Student: The target is a bacterial DndE family protein: MNYLPNEIVLSVKTTHKFSYIKQKVGITPNIMARIAILKALELDLKPSNLETPESLNQKIPRDIAFGDYSDIFNFGIKEYIDNHSYTGDITELITNLIETGSYKIGNFKKYQDLETSL

The starting nanobody, numbered sequentially along its chain, is: EVQLVESGGGLVQAGDSLRLSCTASGRTFKLSLIAWFRQAPGKEREFVSVIILAGGITDYADSVRGRFSISADSAKNTVYLQMNSLKPEDTAVYYCAVENLFLFLLRPGRGKFSHWGQGTQVTVSS

Predicted starting complex, target first:
């Protein structure tokens, strides 16, 4: 079953952070969204403990967001939903996972800083 | 730091089976990939199989698909490569390698693994 929505949505705060990272080290927001989702899934927080956005901004189509790795993310989202008995909107869940992971990813000026943090 | 130890290699005849083991010591994460590569004398190292530990997602090189099977036992921090219907062309040193899924997603290609085992020799006689 495919749990991935047609698009993912970033908050204003996360859009700004990922734009800053792109400017400094060249990593595009779609790749940073992948890293943020994985970081949040690694934390395995209850849905009620995920960061939630104050306002929404950038939308990224599913194909661009996940690229060739859709199976990995579909598995991760399914496992999270099952483990936490999540029944809410999946697009909202993914936004909250990205917000949570984005918060945990530090600000950095160099590519090596990101690799060290992961 | 992760350290990898391969075992299970040996000399067998064509048509036989072998099971290779790759045991990881040190910290491993559920968001890791463990892969097998092989290198025959005078040839470049080639991909054999990979497992993503979270969810057990697997892939295989075409030359071994249907004959080889990769699996993991998380309780023992061990990944296995079951090699059936062995052929002389399977003769090689087999290496296991591990990478962090985060770093793998940042880097292009499957050949960029940061930690490698020492290898185990598999020899298949006709």
């Amino acid at each position: 079953m495919n749990y991935l929505p047609n698009e993912i949505v970033l908050s204003v705060k996360t859009t700004h952070k990922f734009s800053y990272i792109k400017q400094k080290v060249g990593i595009t927001p779609n790749i940073m969204a992948r890293i943020a989702i994985l970081k949040a899934l690694e934390l395995d927080l209850k849905p009620s403990n995920l960061e939630t956005p104050e306002s929404l901004n950038q939308k990224i189509p599913r194909d661009i967001a996940f690229g060739d790795y859709s199976d990995i993310f579909n598995f991760g989202i399914k496992e999270y939903i099952d483990n936490h008995s999540y029944t809410g909107d999946i697009t909202e869940l993914i936004t909250n996972l990205i917000e949570t992971g984005s918060y945990k990813i530090g600000n950095f000026k160099k590519y090596q800083d990101l690799e060290t943090s992961l | 730091e992760v350290q990898l130890v391969e075992s299970g290699g040996g000399l067998v005849q064509a048509g036989d089976s072998l099971r290779l083991s790759c045991t990881a010591s040190g910290r491993t994460f559920k968001l890791s990939l463990i892969a097998w590569f092989r290198q025959a004398p005078g040839k470049e190292r080639e991909f054999v199989s990979v497992i993503i530990l979270a969810g057990g997602i697997t892939d295989y090189a075409d030359s071994v698909r249907g004959r080889f099977s990769i699996s993991a036992d998380s309780a023992k921090n061990t990944v296995y490569l079951q090699m059936n219907s062995l052929k002389p062309e399977d003769t090689a040193v087999y290496y296991c390698a591990v990478e962090n899924l985060f770093l793998f997603l940042l880097r292009p290609g499957r050949g960029k693994f940061s930690h490698w085992g020492q290898g185990t020799q598999v020899t298949v006689s006709s």

Tutor: Every structure and outcome here is computed, not measured in an experiment.

Student: The first step edits the binder's CDR1, F to L at position 29, where F29 has no steady target contact. Would predicted binding be worse or better?

Tutor: Worse. The variant has no reliable pose. Contacts don't explain this, though F29 may support the loop's shape.

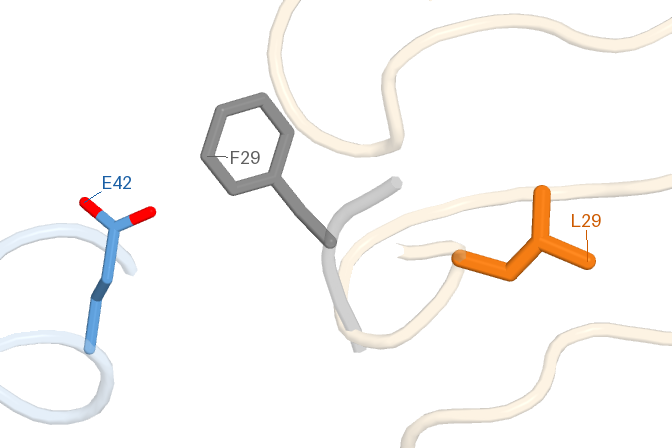
F to L at position 29 near target E42, with the old side chain gray, the new one orange and the target blue. These views use one predicted model apiece and draw its polar contacts as dashes; some don't hold up in repeat predictions, and the text doesn't count them.

Student: Next is F to W at position 102, in CDR3. F102 packs against target I35, L38, K39, E42 and L118. Is that a predicted gain, loss or neutral?

Tutor: A loss, with no dependable pose. The larger ring may fit this site poorly.

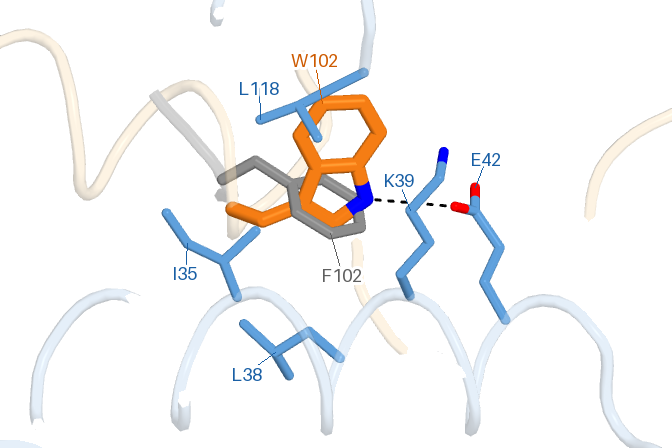
F to W at position 102, with target I35, L38, K39, E42 and L118.

Student: Take L to H at position 31 with F to L at position 104. L31 touches target E42, and F104 target Y69. Would this be expected to beat the incumbent?

Tutor: Probably not; it would fall short. Its placement is uncertain. Added polarity or the lost aromatic ring could be responsible.

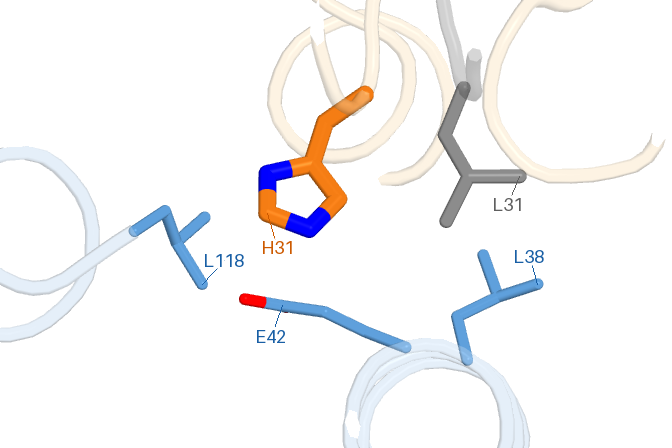
L to H at position 31, with target L38, E42 and L118.

Student: Now I to Q at position 57, in CDR2, with L to Y at position 106. I57 meets target I72, and L106 meets target I27, I35 and L114. Does the pair improve predicted binding, or is it a liability?

Tutor: It's a liability, and no convincing pose emerges. Both edits bring polar groups to hydrophobic contacts, so neither can be singled out.

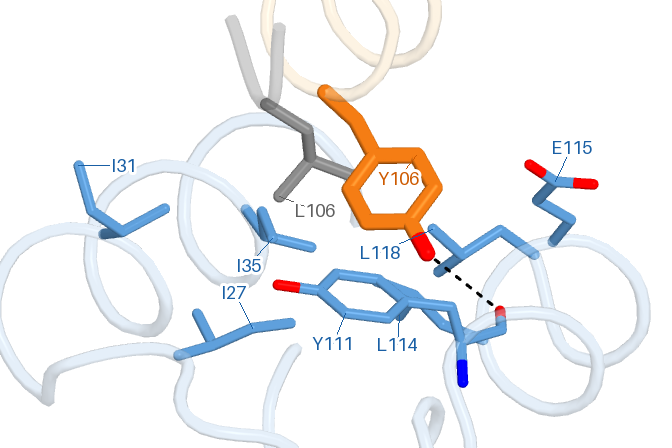
L to Y at position 106, with target residues including I27, I35 and L114.

Student: Say what I to Y at position 57, the residue against target I72, does to the modelled interaction.

Tutor: It tightens it greatly, and this becomes the incumbent. Y57 covers target D71, I72 and F75, probably because its broad ring spans more of that helical surface. Binder L31 also gains target L38, and binder K112 hydrogen-bonds to target Y69.

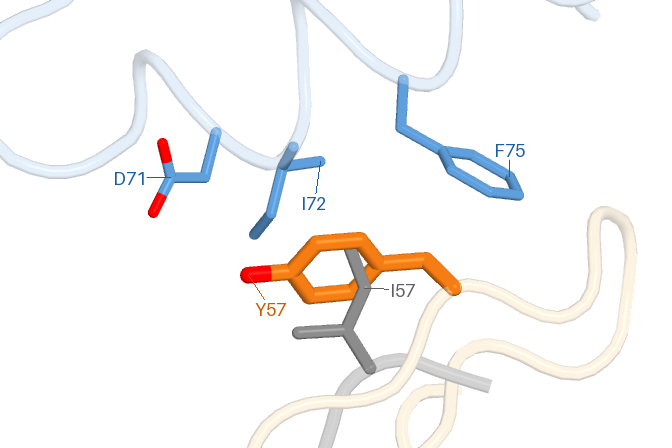
I to Y at position 57, with target D71, I72 and F75.

Student: Consider F to V at position 102, where the ring now lies against target L38, K39, E42 and L118. Has predicted binding improved over the incumbent?

Tutor: No, it has declined sharply, leaving no trustworthy pose. Valine is probably too short to bridge those residues.

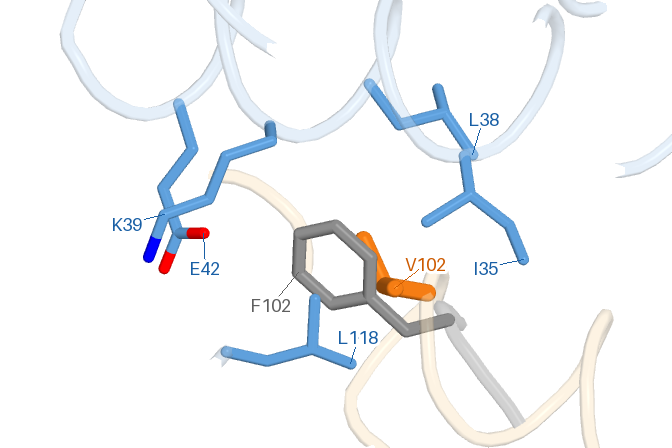
F to V at position 102, with target I35, L38, K39, E42 and L118.

Student: In CDR3, P108 makes no lasting target contact. Would P to G at position 108 make predicted binding worse or better?

Tutor: Neither, so the incumbent stays. The backbones of binder G108 and G109 hydrogen-bond to target Y69, while binder K112 loses that bond. Despite other added contacts, the exchange and the extra flexibility may leave no net benefit.

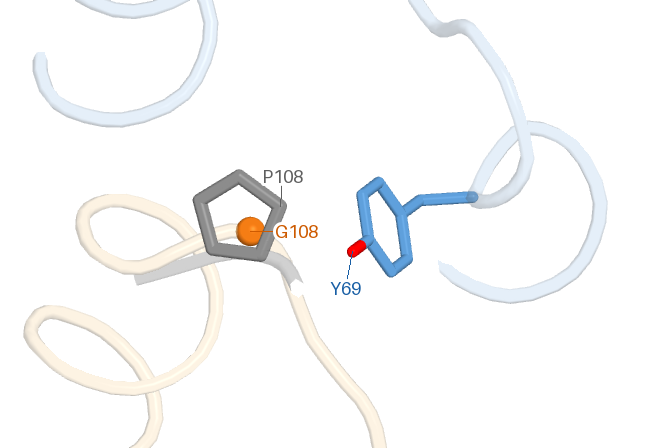
P to G at position 108, with target Y69.

Student: In CDR2, take I to M at position 52 with A to F at position 54. I52 touches target I72, and A54 has no stable contact. Predicted gain, loss or neutral?

Tutor: A gain, and both edits carry forward. M52 reaches target I72 and F75, while F54 lies against target L41, G76 and E79. The longer side chains plausibly cover more surface, though this step cannot divide the credit.

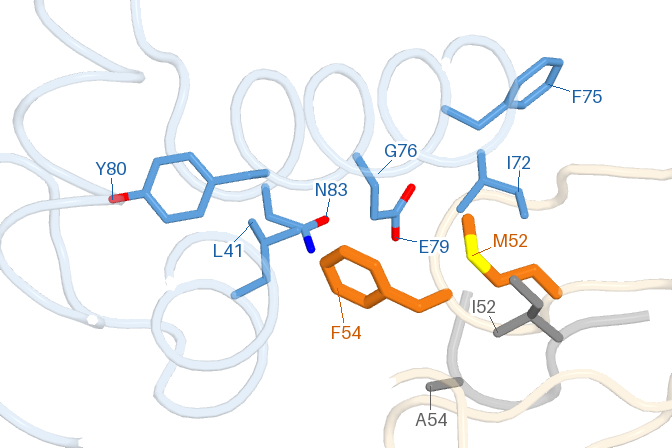
I to M at position 52 and A to F at position 54, with target residues including L41, I72, F75, G76 and E79.

Student: Next come Y to H at position 57 and L to N at position 105. Y57 covers target D71, I72 and F75, and CDR3's L105 touches target L38, Y69 and F73. Would this be expected to beat the incumbent?

Tutor: Probably not; it would fall far short, with no settled pose. Asparagine likely suits that greasy patch badly, but the smaller ring at 57 could matter too.

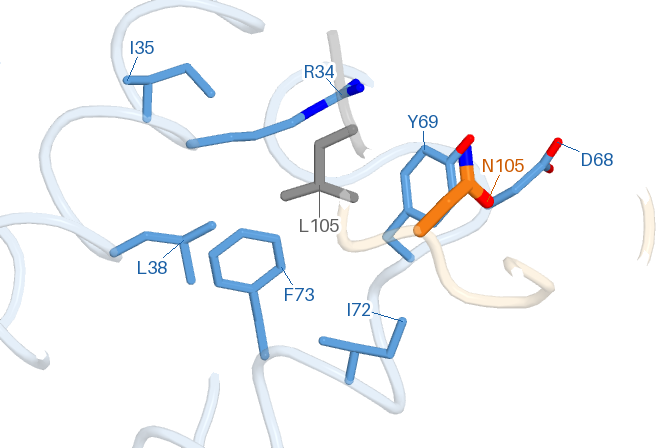
L to N at position 105, overlaid on the earlier pose, with target residues including L38, Y69 and F73.

Student: What about G to V at position 56 with R to F at position 110? G56 grazes target F75, and R110 has no regular contact. A predicted improvement or a liability?

Tutor: A serious liability. Neither new residue engages the target steadily. Binder M52 loses target F75, and binder F54 loses target G76 and E79. Valine may distort CDR2, though the other edit could contribute.

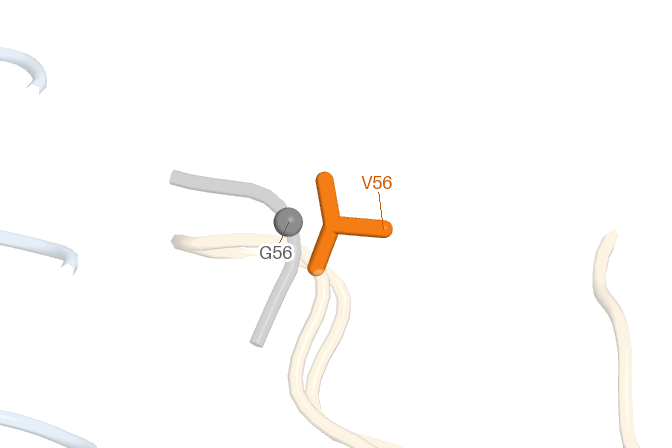
G to V at position 56, with no target residue close enough to draw.

Student: L31 touches target L38 and E42, and F102 touches those plus target I35, K39 and L118. Say what L to A at position 31 with F to L at position 102 does to the modelled interaction.

Tutor: It loosens it greatly, and the binder's placement becomes unclear. Shrinking both side chains probably leaves their shared patch underfilled.

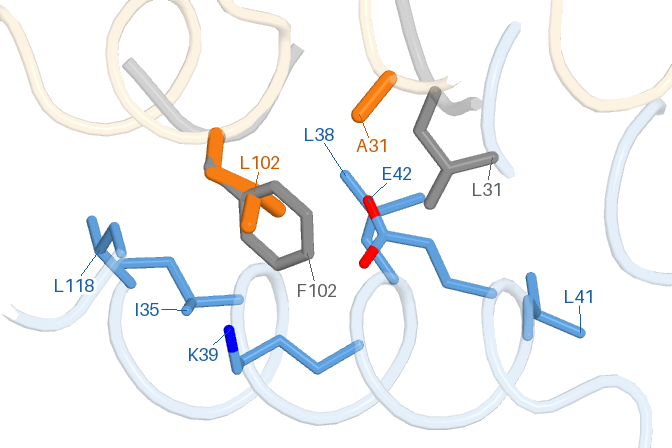
L to A at position 31 and F to L at position 102, with target residues including L38, K39 and E42.

Student: With only L to F at position 31, replacing the leucine against target L38 and E42, has predicted binding improved?

Tutor: No, it is on a par, and the incumbent stays. F31 keeps target E42 and trades L38 for L41, apparently an even exchange.

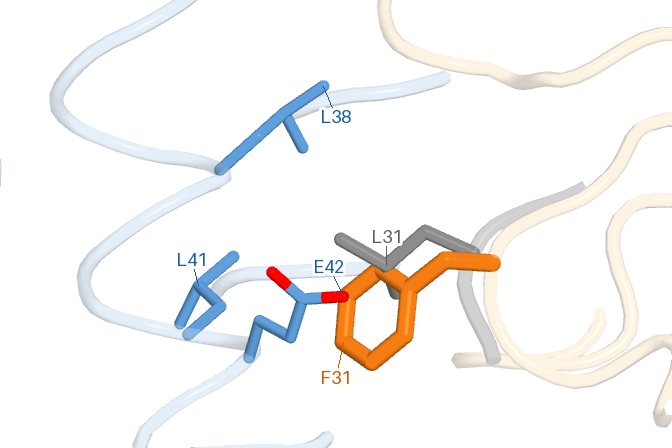
L to F at position 31, with target L38, L41 and E42.

Student: Now F to N at position 54 with G to D at position 55. F54 rests on target L41, G76 and E79, and G55 brushes target F75 and E79. Would predicted binding be worse or better?

Tutor: Much worse. D55 packs against target F75, but N54 holds no steady contact, and binder M52 loses F75. Removing the ring may hurt, as may placing an acid near target E79.

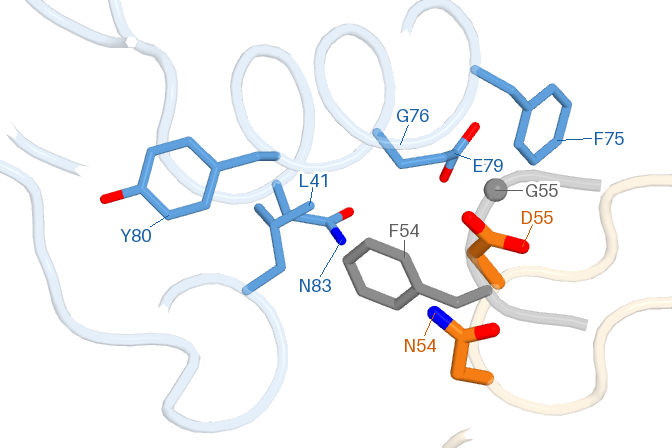
F to N at position 54 and G to D at position 55, with target residues including L41, F75 and E79.

Student: Take L to A at position 33, in CDR1, with F to S at position 54. L33 skims target I72, and F54 covers target L41, G76 and E79. Predicted gain, loss or neutral?

Tutor: A large loss. A33 has no lasting contact, and S54 only grazes target F75. Binder L31, M52 and Y57 also shed contacts, suggesting that the lost bulk unsettles the surrounding packing.

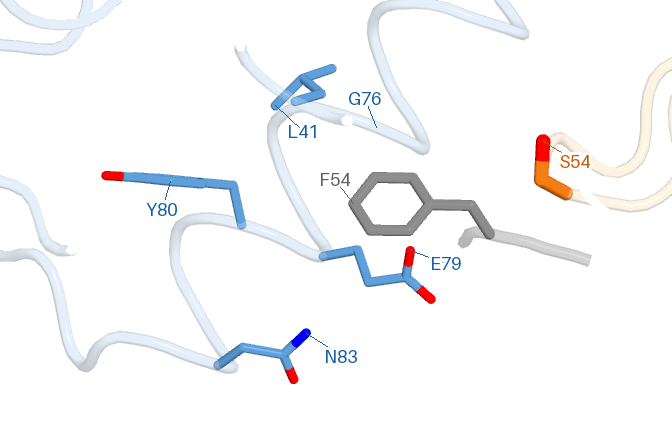
F to S at position 54, with target residues including L41, G76 and E79.

Student: F102 still meets target I35, L38, K39, E42 and L118. On this incumbent, would F to W at position 102 be expected to come out ahead?

Tutor: Probably not; it would fall short. W102 keeps target L38, E42 and L118 but loses I35 and K39, and binder F104 leaves target Y69. Shape seems to matter as well as size.

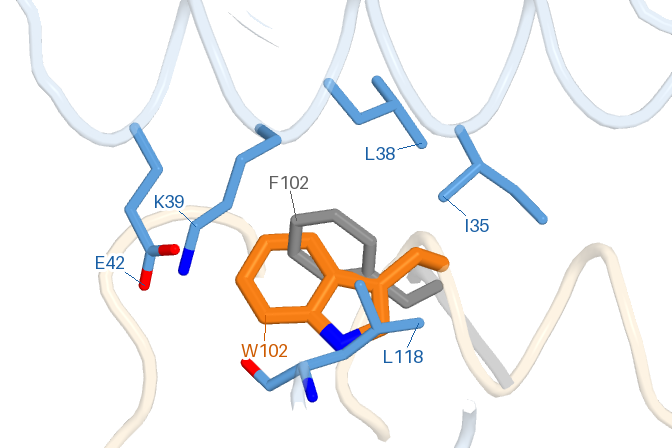
F to W at position 102, with target I35, L38, K39, E42 and L118.

Student: L33 only brushes target I72. Does L to V at position 33 improve predicted binding, or is it a liability?

Tutor: It's a liability. V33 has no steady target contact, and binder M52 and F54 shift, giving up target F75 and L41 respectively for other partners. L33 may help position them.

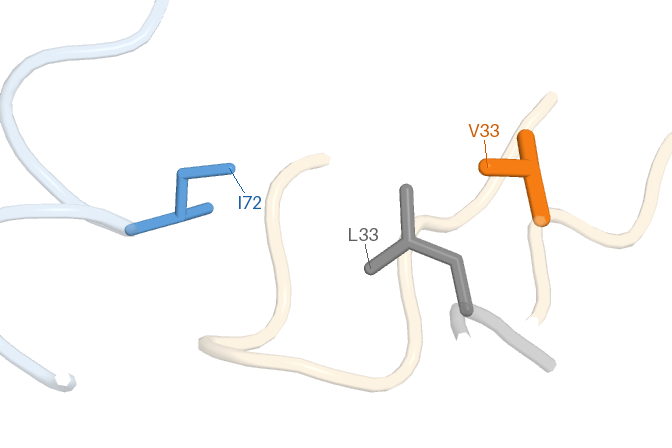
L to V at position 33, with target I72.

Student: L105 sits against target L38, Y69 and F73. Say what L to I at position 105 does to the modelled interaction.

Tutor: It tightens it, giving a new incumbent. I105 keeps target L38 and Y69 and exchanges F73 for R34 and I35. Its branching may fit that helix better while staying hydrophobic. Nearby, binder L103 gains target L118, and binder L106 trades target I35 for Y111.

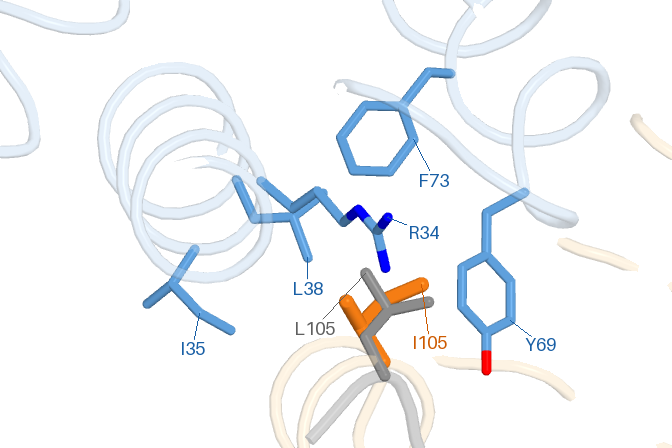
L to I at position 105, with target R34, I35, L38, Y69 and F73.

Student: With F to I at position 54, replacing the ring on target L41, G76 and E79, has predicted binding improved?

Tutor: No, it has declined. I54 makes only glancing contact with target L41 and E79, and a new backbone hydrogen bond from binder G55 to E79 does not compensate. This isolated edit suggests that the site needs the ring's reach as well as its hydrophobicity.

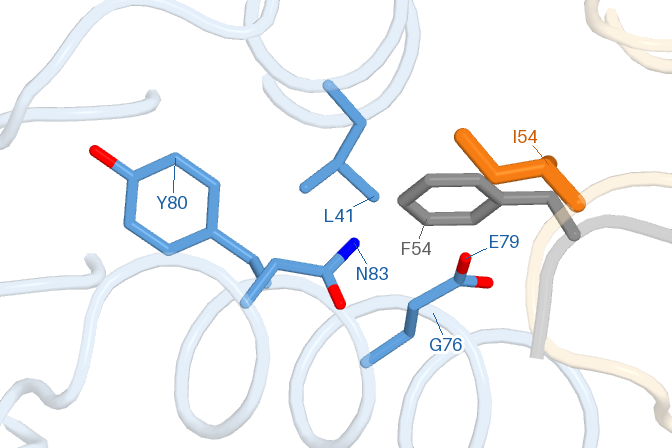
F to I at position 54, with target residues including L41, G76 and E79.

Student: Which design is best overall?

Tutor: The one carrying M52, F54, Y57 and I105. It has a confidently modelled interface and is predicted to bind far better than the start: EVQLVESGGGLVQAGDSLRLSCTASGRTFKLSLIAWFRQAPGKEREFVSVIMLFGGYTDYADSVRGRFSISADSAKNTVYLQMNSLKPEDTAVYYCAVENLFLFILRPGRGKFSHWGQGTQVTVSS

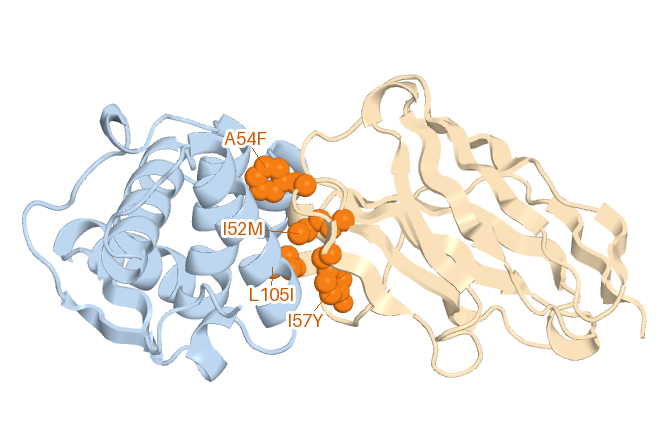
The final complex, with the target pale blue, the binder pale orange and side chains that differ from the start as orange spheres.

Student: What does this target want from a binder?

Tutor: The predictions favor well-fitted hydrophobic and aromatic side chains across its helices. In CDR2, they favor tyrosine at 57 over target D71, I72 and F75, and phenylalanine at 54 against target L41, G76 and E79, accompanied by methionine at 52. In CDR3, they favor phenylalanine at 102 around target L38, K39 and E42, and isoleucine at 105 against target R34, I35, L38 and Y69. Binder position 31 accepts leucine or phenylalanine. Binder L103 and L106 pack near the target's C-terminus, and binder R107 forms a salt bridge with target E115, though none of these is tested alone.

The predictions disfavor both larger and smaller replacements at binder position 102, losing the ring at 54, and trimming F29 or L33 despite their minimal target contact. Polar replacements at the packing positions and the loss of G55 or G56 also fare badly, but that evidence comes only from paired edits.